# Substitutions at a nanobody interface with an Lrp/AsnC ligand-binding domain

The surface covered by the nanobody in this study combines two helical stretches, neighbouring β-strands and the loops beside them, and carries both nonpolar and charged side chains. It belongs to an Lrp/AsnC ligand binding domain-containing protein from Roseobacter.

Target sequence: MTTCVFIQIRCTPGSTYRVAEEIALREIHSELYSTSGDFDLMMKVYIPQDADVGKYINDQLLDIKGIERSLTTMTFKVF

Starting nanobody (VHH) sequence: QVQLQESGGGLVQPGGSLRLSCAASGRTSSSSLRGWFRQAPGKGREFVASIFWNIGKTDYTDSVKGRFTISRDNAKNTMYLQMNNLKPEDTATYYCARAGRGYIGFTPESVDHWGQGTQVTVSS

Modelled complex:
Amino acid sequence: MTTCVFIQIRCTPGSTYRVAEEIALREIHSELYSTSGDFDLMMKVYIPQDADVGKYINDQLLDIKGIERSLTTMTFKVF
Amino acid sequence: QVQLQESGGGLVQPGGSLRLSCAASGRTSSSSLRGWFRQAPGKGREFVASIFWNIGKTDYTDSVKGRFTISRDNAKNTMYLQMNNLKPEDTATYYCARAGRGYIGFTPESVDHWGQGTQVTVSS
Repeated sequence: MTTCVFIQIRCTPGSTYRVAEEIALREIHSELYSTSGDFDLMMKVYIPQDADVGKYINDQLLDIKGIERSLTTMTFKVF
Repeated sequence: QVQLQESGGGLVQPGGSLRLSCAASGRTSSSSLRGWFRQAPGKGREFVASIFWNIGKTDYTDSVKGRFTISRDNAKNTMYLQMNNLKPEDTATYYCARAGRGYIGFTPESVDHWGQGTQVTVSS
């Protein structure tokens, strides 16, 4: 079973579209949106049930320059 | 339908080298993350190496670092695994694999397409 996870990303000023392009080149996102508010991007991903979530996010996402911070929201149930 | 075809396996002496190939054909909706797993008899499939196709970022399991190199030829839609200084413990069936779109992580659960496998045997 996989876990659906939402990741909100705050980017350095002026870098949002470049960060979004780097995420798109990796093709790891299910959905990716620009957003208003405290974060600049909202991303939906799937994570394998046996995976170390923090490690994979750091290794496969957070190495992109221009990310100031992120907020990961785990999900439990689809209605 | 995506199809993955491995080649290049065989019998080799310890210390020898092999180069595995994985040709992909068909339409794909997979993630750019691709790579190799291997399975020894009686064991589960284990991660060997991965590459983000569009950016070239690679990763390897610790036991093969410095000996194995994953690479790609975008024009041929083909992935390679150069295997140097082979050891008996590298003996396994090697599978190429592609992750499903939207996955973070490269495990058997996140793979949506597997190749048929190619045997690598390291024996004196």

All structures and binding effects described here are computed, and none is measured. Numbering runs sequentially along each chain and follows no antibody scheme. Target residues are labelled as such, and all others belong to the binder, whose binding loops are CDR1, CDR2 and CDR3. Each variant is built from and compared with the reference, the best design up to that point, beginning with the starting nanobody.

## 1. Y103→W and F106→S

Against the reference, the Y103→W, F106→S variant loses heavily on predicted affinity. In the starting CDR3, Y103 rests against target T2, Y46 and P48 and shares a backbone hydrogen bond with target I28, while F106 only grazes target Y56 and Q60. The variant cannot be placed reliably on the target, so its contacts cannot show which substitution is responsible. Neither is kept.

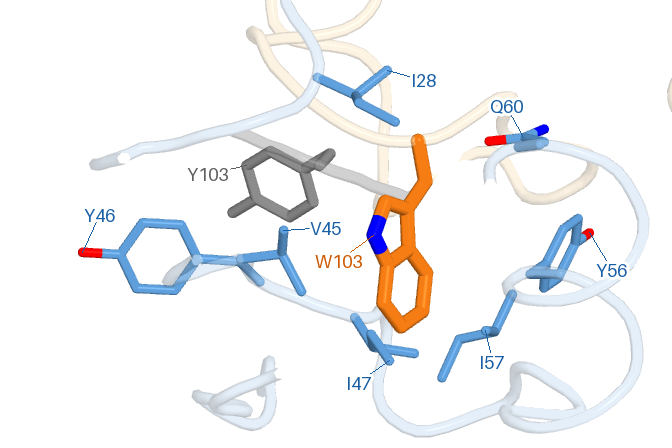
Y103→W overlaid on the reference pose near target I28, Y46 and Y56, with the old side chain gray, the new one orange and target residues blue. Each close-up shows one of several predicted models, with close polar atoms joined by dashes; a bond that most other predictions lack is treated as absent in the text.

## 2. S30→G, N54→Y and I104→W

With S30→G, N54→Y and I104→W, the nanobody is predicted to bind more strongly than the reference. In CDR3, I104 lies against target I28, V45, Y56, I57 and Q60, with a backbone hydrogen bond to target Y46. W104 preserves these interactions, reaches target I7, M43 and I47, and adds a hydrogen bond to the backbone of target I28. The large indole appears to fill a mostly hydrophobic pocket while supplying a donor that isoleucine's side chain lacks.

In CDR1, G30 makes a backbone hydrogen bond to target E27, which serine scarcely reached. In CDR2, Y54 leans on target R26, giving up the hydrogen bonds of N54 to target L25 and E27. The pose also shifts: K57 settles against target D59 and nears target K55, S32 loses its bond to target R26, and F52 leaves target R26 and I28. Although W104 changes the contacts most, its contribution is not isolated. All three substitutions pass into the new reference.

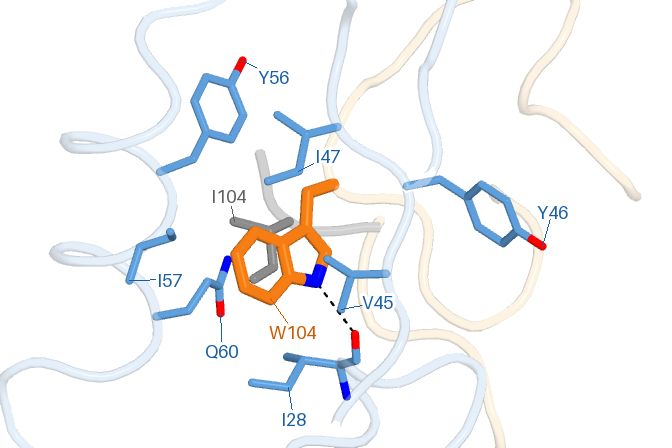
I104→W among target I28, V45, Y46, I47, Y56, I57 and Q60.

## 3. S32→P, K57→V and G102→R

Compared with the reference, the S32→P, K57→V, G102→R variant ranks far lower for predicted binding. In the reference, S32 touches target E27, K57 forms a salt bridge with target D59, and G102 pairs its backbone with that of target Y46. No dependable pose emerges for the variant, which is discarded. Each change could contribute: proline constrains CDR1, valine cannot form the salt bridge, and arginine adds bulk where the backbones meet.

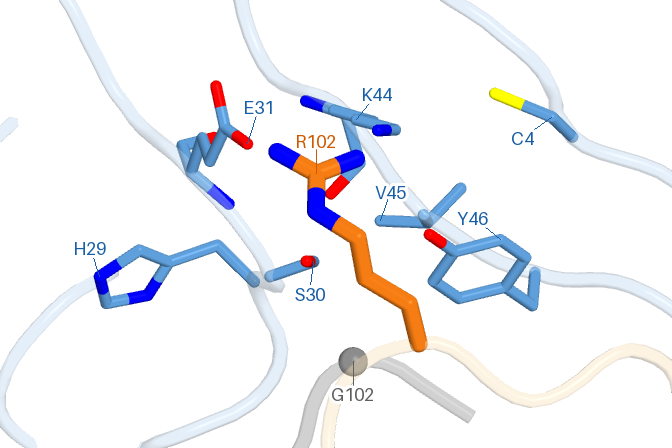
G102→R overlaid on the reference pose near target H29, S30, E31 and Y46.

## 4. S31→T, Y54→E and I55→V

Following S31→T, Y54→E and I55→V, the modelled complex shows impaired binding. T31 preserves the backbone hydrogen bond to target E27, and V55 rests on target R26, which I55 only brushed. E54 still contacts target R26 but brings a negative charge close to target E27. Repulsion and the loss of an aromatic surface are plausible causes, and the reference stands.

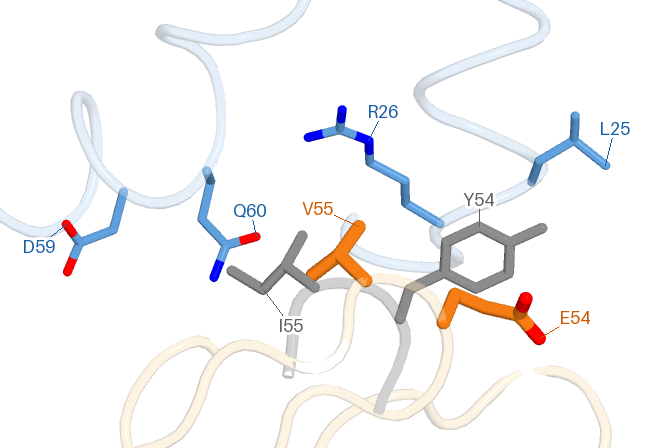
Y54→E and I55→V beside target L25, R26, D59 and Q60.

## 5. Y54→N and W104→I

The Y54→N, W104→I variant, which restores two starting residues, loses to the reference by a wide margin on predicted affinity. N54 trades target R26 for contact and a hydrogen bond with target L25. I104 retains the backbone pairing with target Y46 but loses target I7, M43 and I47, along with the hydrogen bond to target I28. F52 regains target R26 and I28, evidently without compensating. Because G30 is unchanged, the comparison supports Y54 and W104 as a pair, and both stay.

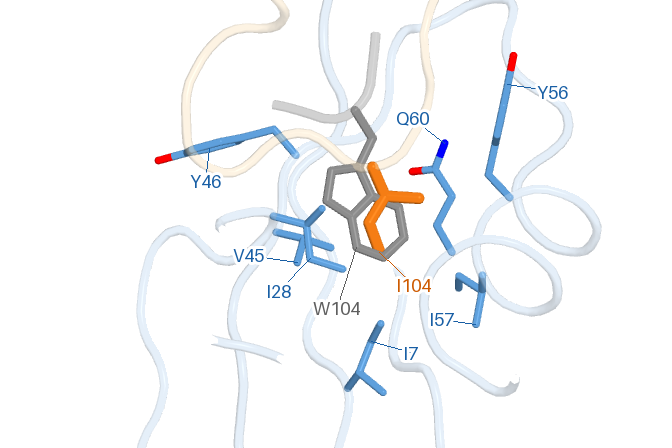
W104→I among target I7, I28, V45, Y46 and Y56.

## 6. F52→R, K57→R and R101→K

With F52→R, K57→R and R101→K, the nanobody is expected to bind about as strongly as the reference. R52 contacts target Q60 as phenylalanine did. R57 keeps the salt bridge to target D59 without the close approach to positively charged target K55. K101 loses a hydrogen bond to the backbone of target H29 but lies against target H29 and S30. These positions seem tolerant of long, basic side chains, although gains and losses may cancel. The substitutions are not adopted.

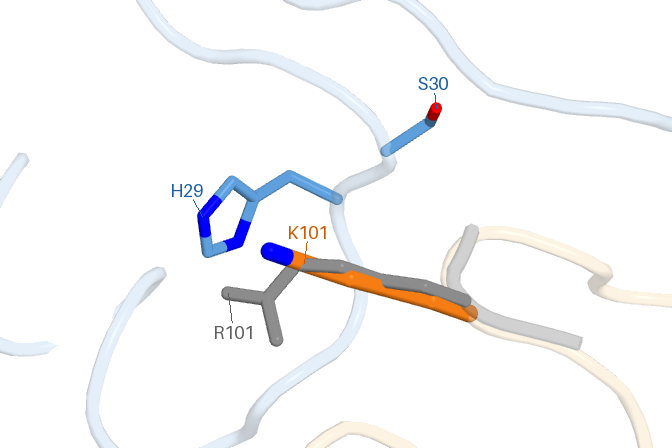
R101→K beside target H29 and S30.

## 7. I55→F, G102→H and G105→Q

Set against the reference, the I55→F, G102→H, G105→Q variant ranks much lower for computed binding. I55 and G105 make only glancing contacts in the reference, whereas G102 bonds to the backbone of target Y46. The variant has no trustworthy pose and is dropped. It shares the loss of G102 with variant 3, which suggests that this position has little room for a side chain.

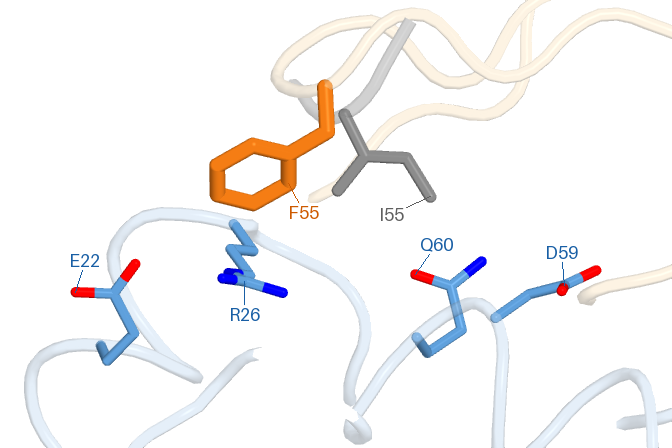
I55→F overlaid on the reference pose near target E22, R26, D59 and Q60.

## 8. G30→S and G102→T

After G30→S and G102→T, predicted binding is severely impaired. The reference glycines hydrogen-bond through their backbones, G30 to target E27 and G102 to target Y46, and the variant's contacts cannot be assigned. Serine at binder position 30 is compatible with a defined pose in the starting design, so suspicion falls mainly on the branched threonine. Both glycines are retained.

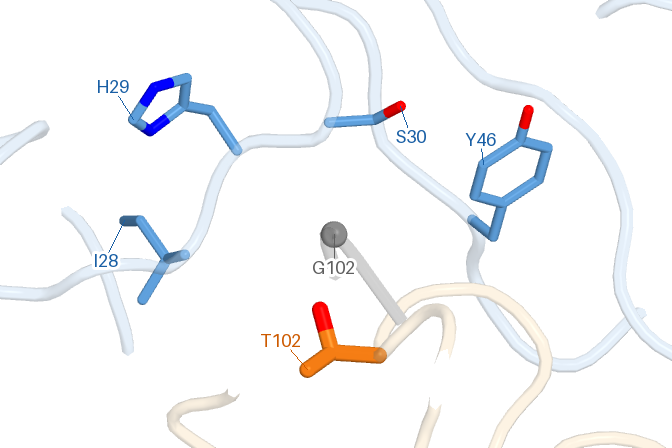
G102→T overlaid on the reference pose near target I28, H29, S30 and Y46.

## 9. I55→Q and W104→M

Against the reference, the I55→Q, W104→M variant falls far behind on predicted affinity. I55 only skims target R26, D59 and Q60, while W104 occupies the pocket. Methionine is hydrophobic but lacks the broad, rigid ring and hydrogen-bond donor of tryptophan. That may explain why no reliable pose is found, though an effect of Q55 cannot be excluded. The reference is unchanged.

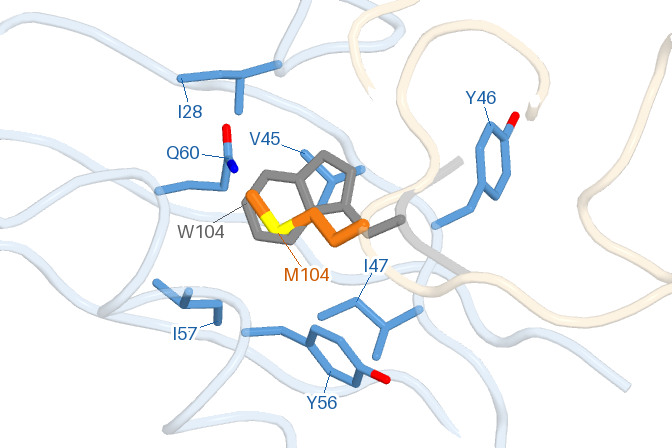
W104→M among target I28, V45, I47, Y56 and I57.

## 10. S29→Y, I55→G and W104→F

The nanobody carrying S29→Y, I55→G and W104→F is predicted to bind far more weakly than the reference. S29, near target E27, and I55 have only marginal contacts to lose, which points to the pocket. Phenylalanine is smaller than tryptophan, and its ring cannot hydrogen-bond to target I28. Aromatic character alone may therefore be insufficient, but the variant's placement is too uncertain to confirm this. It is set aside.

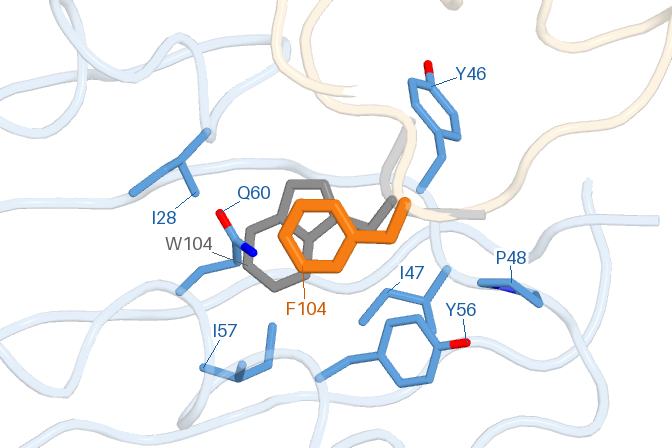
W104→F among target I28, Y46, I47, Y56 and I57.

## 11. R101→H and G102→Y

Relative to the reference, the R101→H, G102→Y variant ranks far lower for modelled binding. R101 ordinarily lies along target H29 and bonds to its backbone, next to the pairing of G102 with target Y46. Histidine shortens that reach, and tyrosine probably crowds the adjoining backbones. No credible pose results, and neither substitution is carried forward.

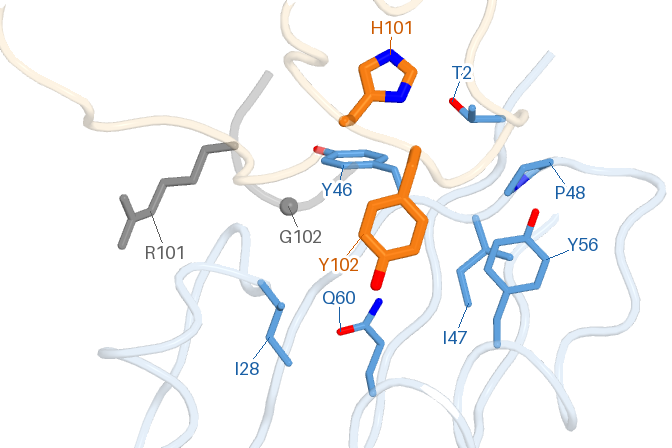
G102→Y and R101→H overlaid on the reference pose near target T2, I28, Y46 and P48.

## 12. Y54→M and G102→L

Following Y54→M and G102→L, computed binding deteriorates sharply. The substitutions remove the ring resting on target R26 and the glycine paired with target Y46, leaving the binder's position unresolved. Nonpolar leucine fares like the polar and charged replacements at position 102, suggesting a constraint of space or backbone conformation. The reference remains in place.

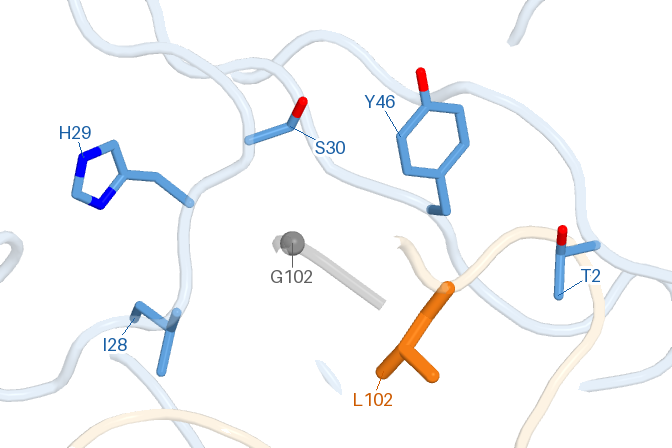
G102→L overlaid on the reference pose near target I28, H29, S30 and Y46.

## 13. G102→V, Y103→L and G105→V

The G102→V, Y103→L, G105→V variant loses substantially to the reference on predicted affinity. All three positions flank W104 near target Y46, and Y103 also touches target T2. Replacing flexible glycines with β-branched valines could distort this segment, while leucine removes an aromatic contact. Without a convincing pose these effects cannot be separated, and the variant is rejected.

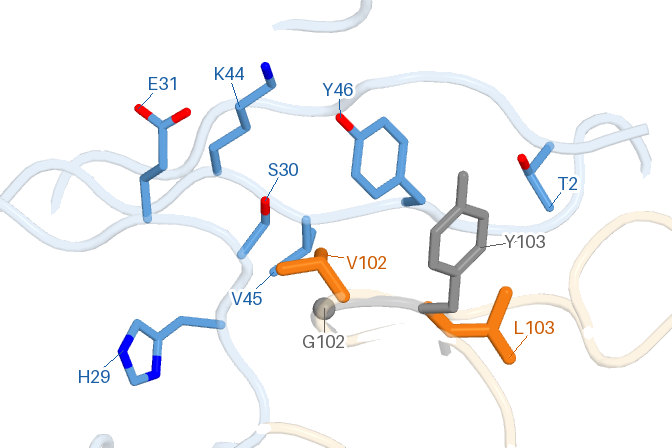
G102→V and Y103→L overlaid on the reference pose near target T2, H29, V45 and Y46.

## 14. S29→R and G105→Y

With S29→R and G105→Y, the nanobody is predicted to bind more tightly than the reference. Both original residues make little contact. In CDR1, the longer, positive R29 now lies against target E27 and forms a salt bridge with it. In CDR3, Y105 covers target Y46, I47 and P48, a largely nonpolar patch suited to an aromatic ring. Either addition or both may account for the gain, and this variant becomes the reference.

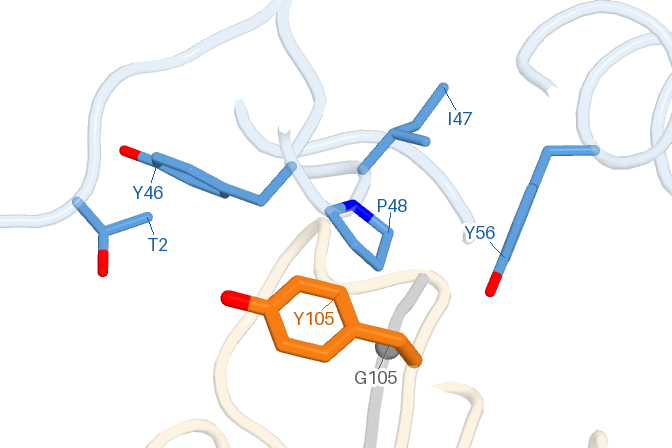
G105→Y beside target T2, Y46, I47, P48 and Y56.

## 15. Y54→G, G102→S and Y105→W

Compared with the updated reference, the Y54→G, G102→S, Y105→W variant ranks much lower for predicted binding. Glycine removes the Y54 side chain, which now spans target L25 and R26, and tryptophan enlarges the ring against target Y46, I47 and P48. As with the earlier replacements of G102, no reliable pose is obtained. Even serine may be unsuitable there, and the result says little about W105 itself. None of the three is kept.

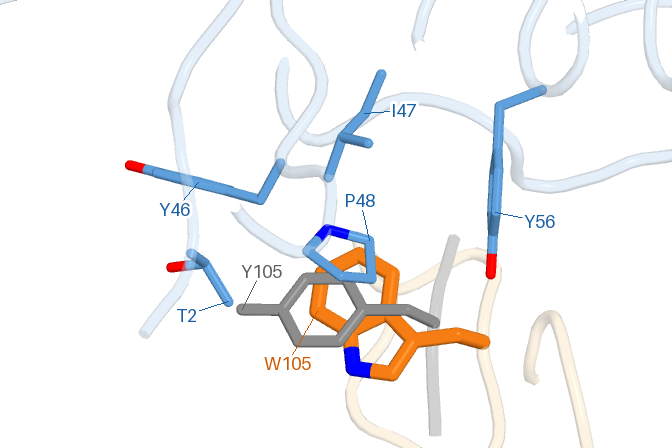
Y105→W beside target T2, Y46, I47, P48 and Y56.

## 16. S32→H and Y54→S

Following S32→H and Y54→S, the modelled complex shows greatly weakened binding. S32 sits against target E27 and hydrogen-bonds to its backbone, whereas the bulkier H32 contacts target I28 and bonds to target Q60. S54 keeps target R26 but loses target L25. Elsewhere, I55 parts from target R26 and R101 from target S30. A looser hold on target L25 to E27 probably outweighs the new contacts, and the reference is retained.

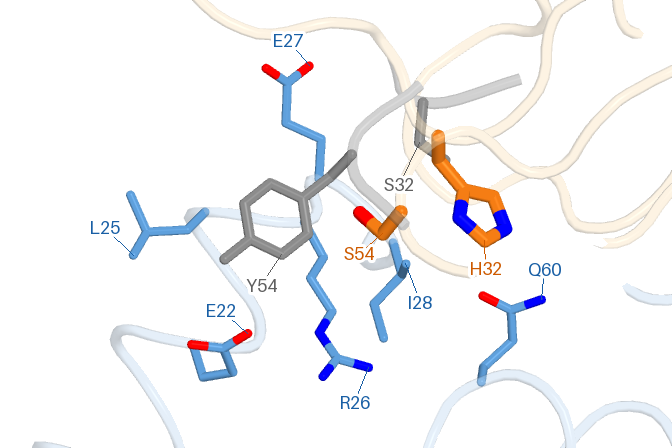
S32→H and Y54→S near target L25, R26, E27, I28 and Q60.

## The resulting design and the target's preferences

The best design overall is variant 14, which carries S29→R, S30→G, N54→Y, I104→W and G105→Y. It is predicted to bind far better than the starting nanobody, and its interface is modelled with confidence.

Final sequence: QVQLQESGGGLVQPGGSLRLSCAASGRTRGSSLRGWFRQAPGKGREFVASIFWYIGKTDYTDSVKGRFTISRDNAKNTMYLQMNNLKPEDTATYYCARAGRGYWYFTPESVDHWGQGTQVTVSS

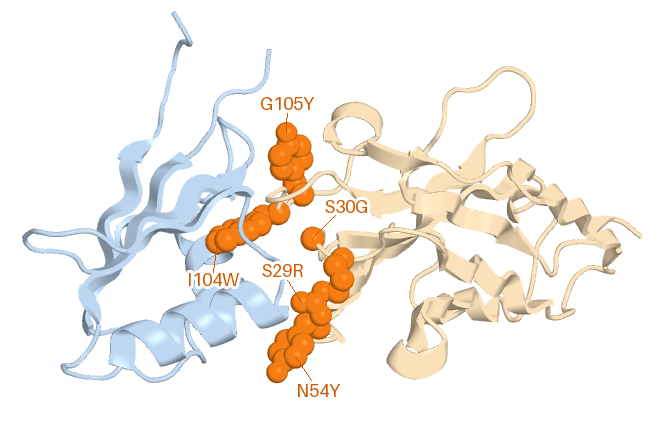
The whole final complex, with the target pale blue, the binder pale orange and side chains that differ from the start as orange spheres.

The predictions favor a CDR3 that pairs its backbone with target Y46 through G102 and W104, with the tryptophan filling the pocket lined by target I7, I28, M43, V45, I47, Y56 and I57. Tyrosines at binder positions 103 and 105 cover the surface around target Y46. In CDR1, the favored arrangement surrounds target E27 with a positive side chain at position 29 and small residues that hydrogen-bond to it at positions 30 to 32. In CDR2, it places an aromatic ring at position 54 against target L25 and R26, and a basic residue at position 57 opposite target D59.

The predictions argue against replacing G102, putting a smaller residue in place of W104, introducing an acid at position 54, or enlarging S32 while shrinking Y54. Because every variant combines substitutions, these preferences remain inferences, best supported for glycine at position 102 and tryptophan at position 104.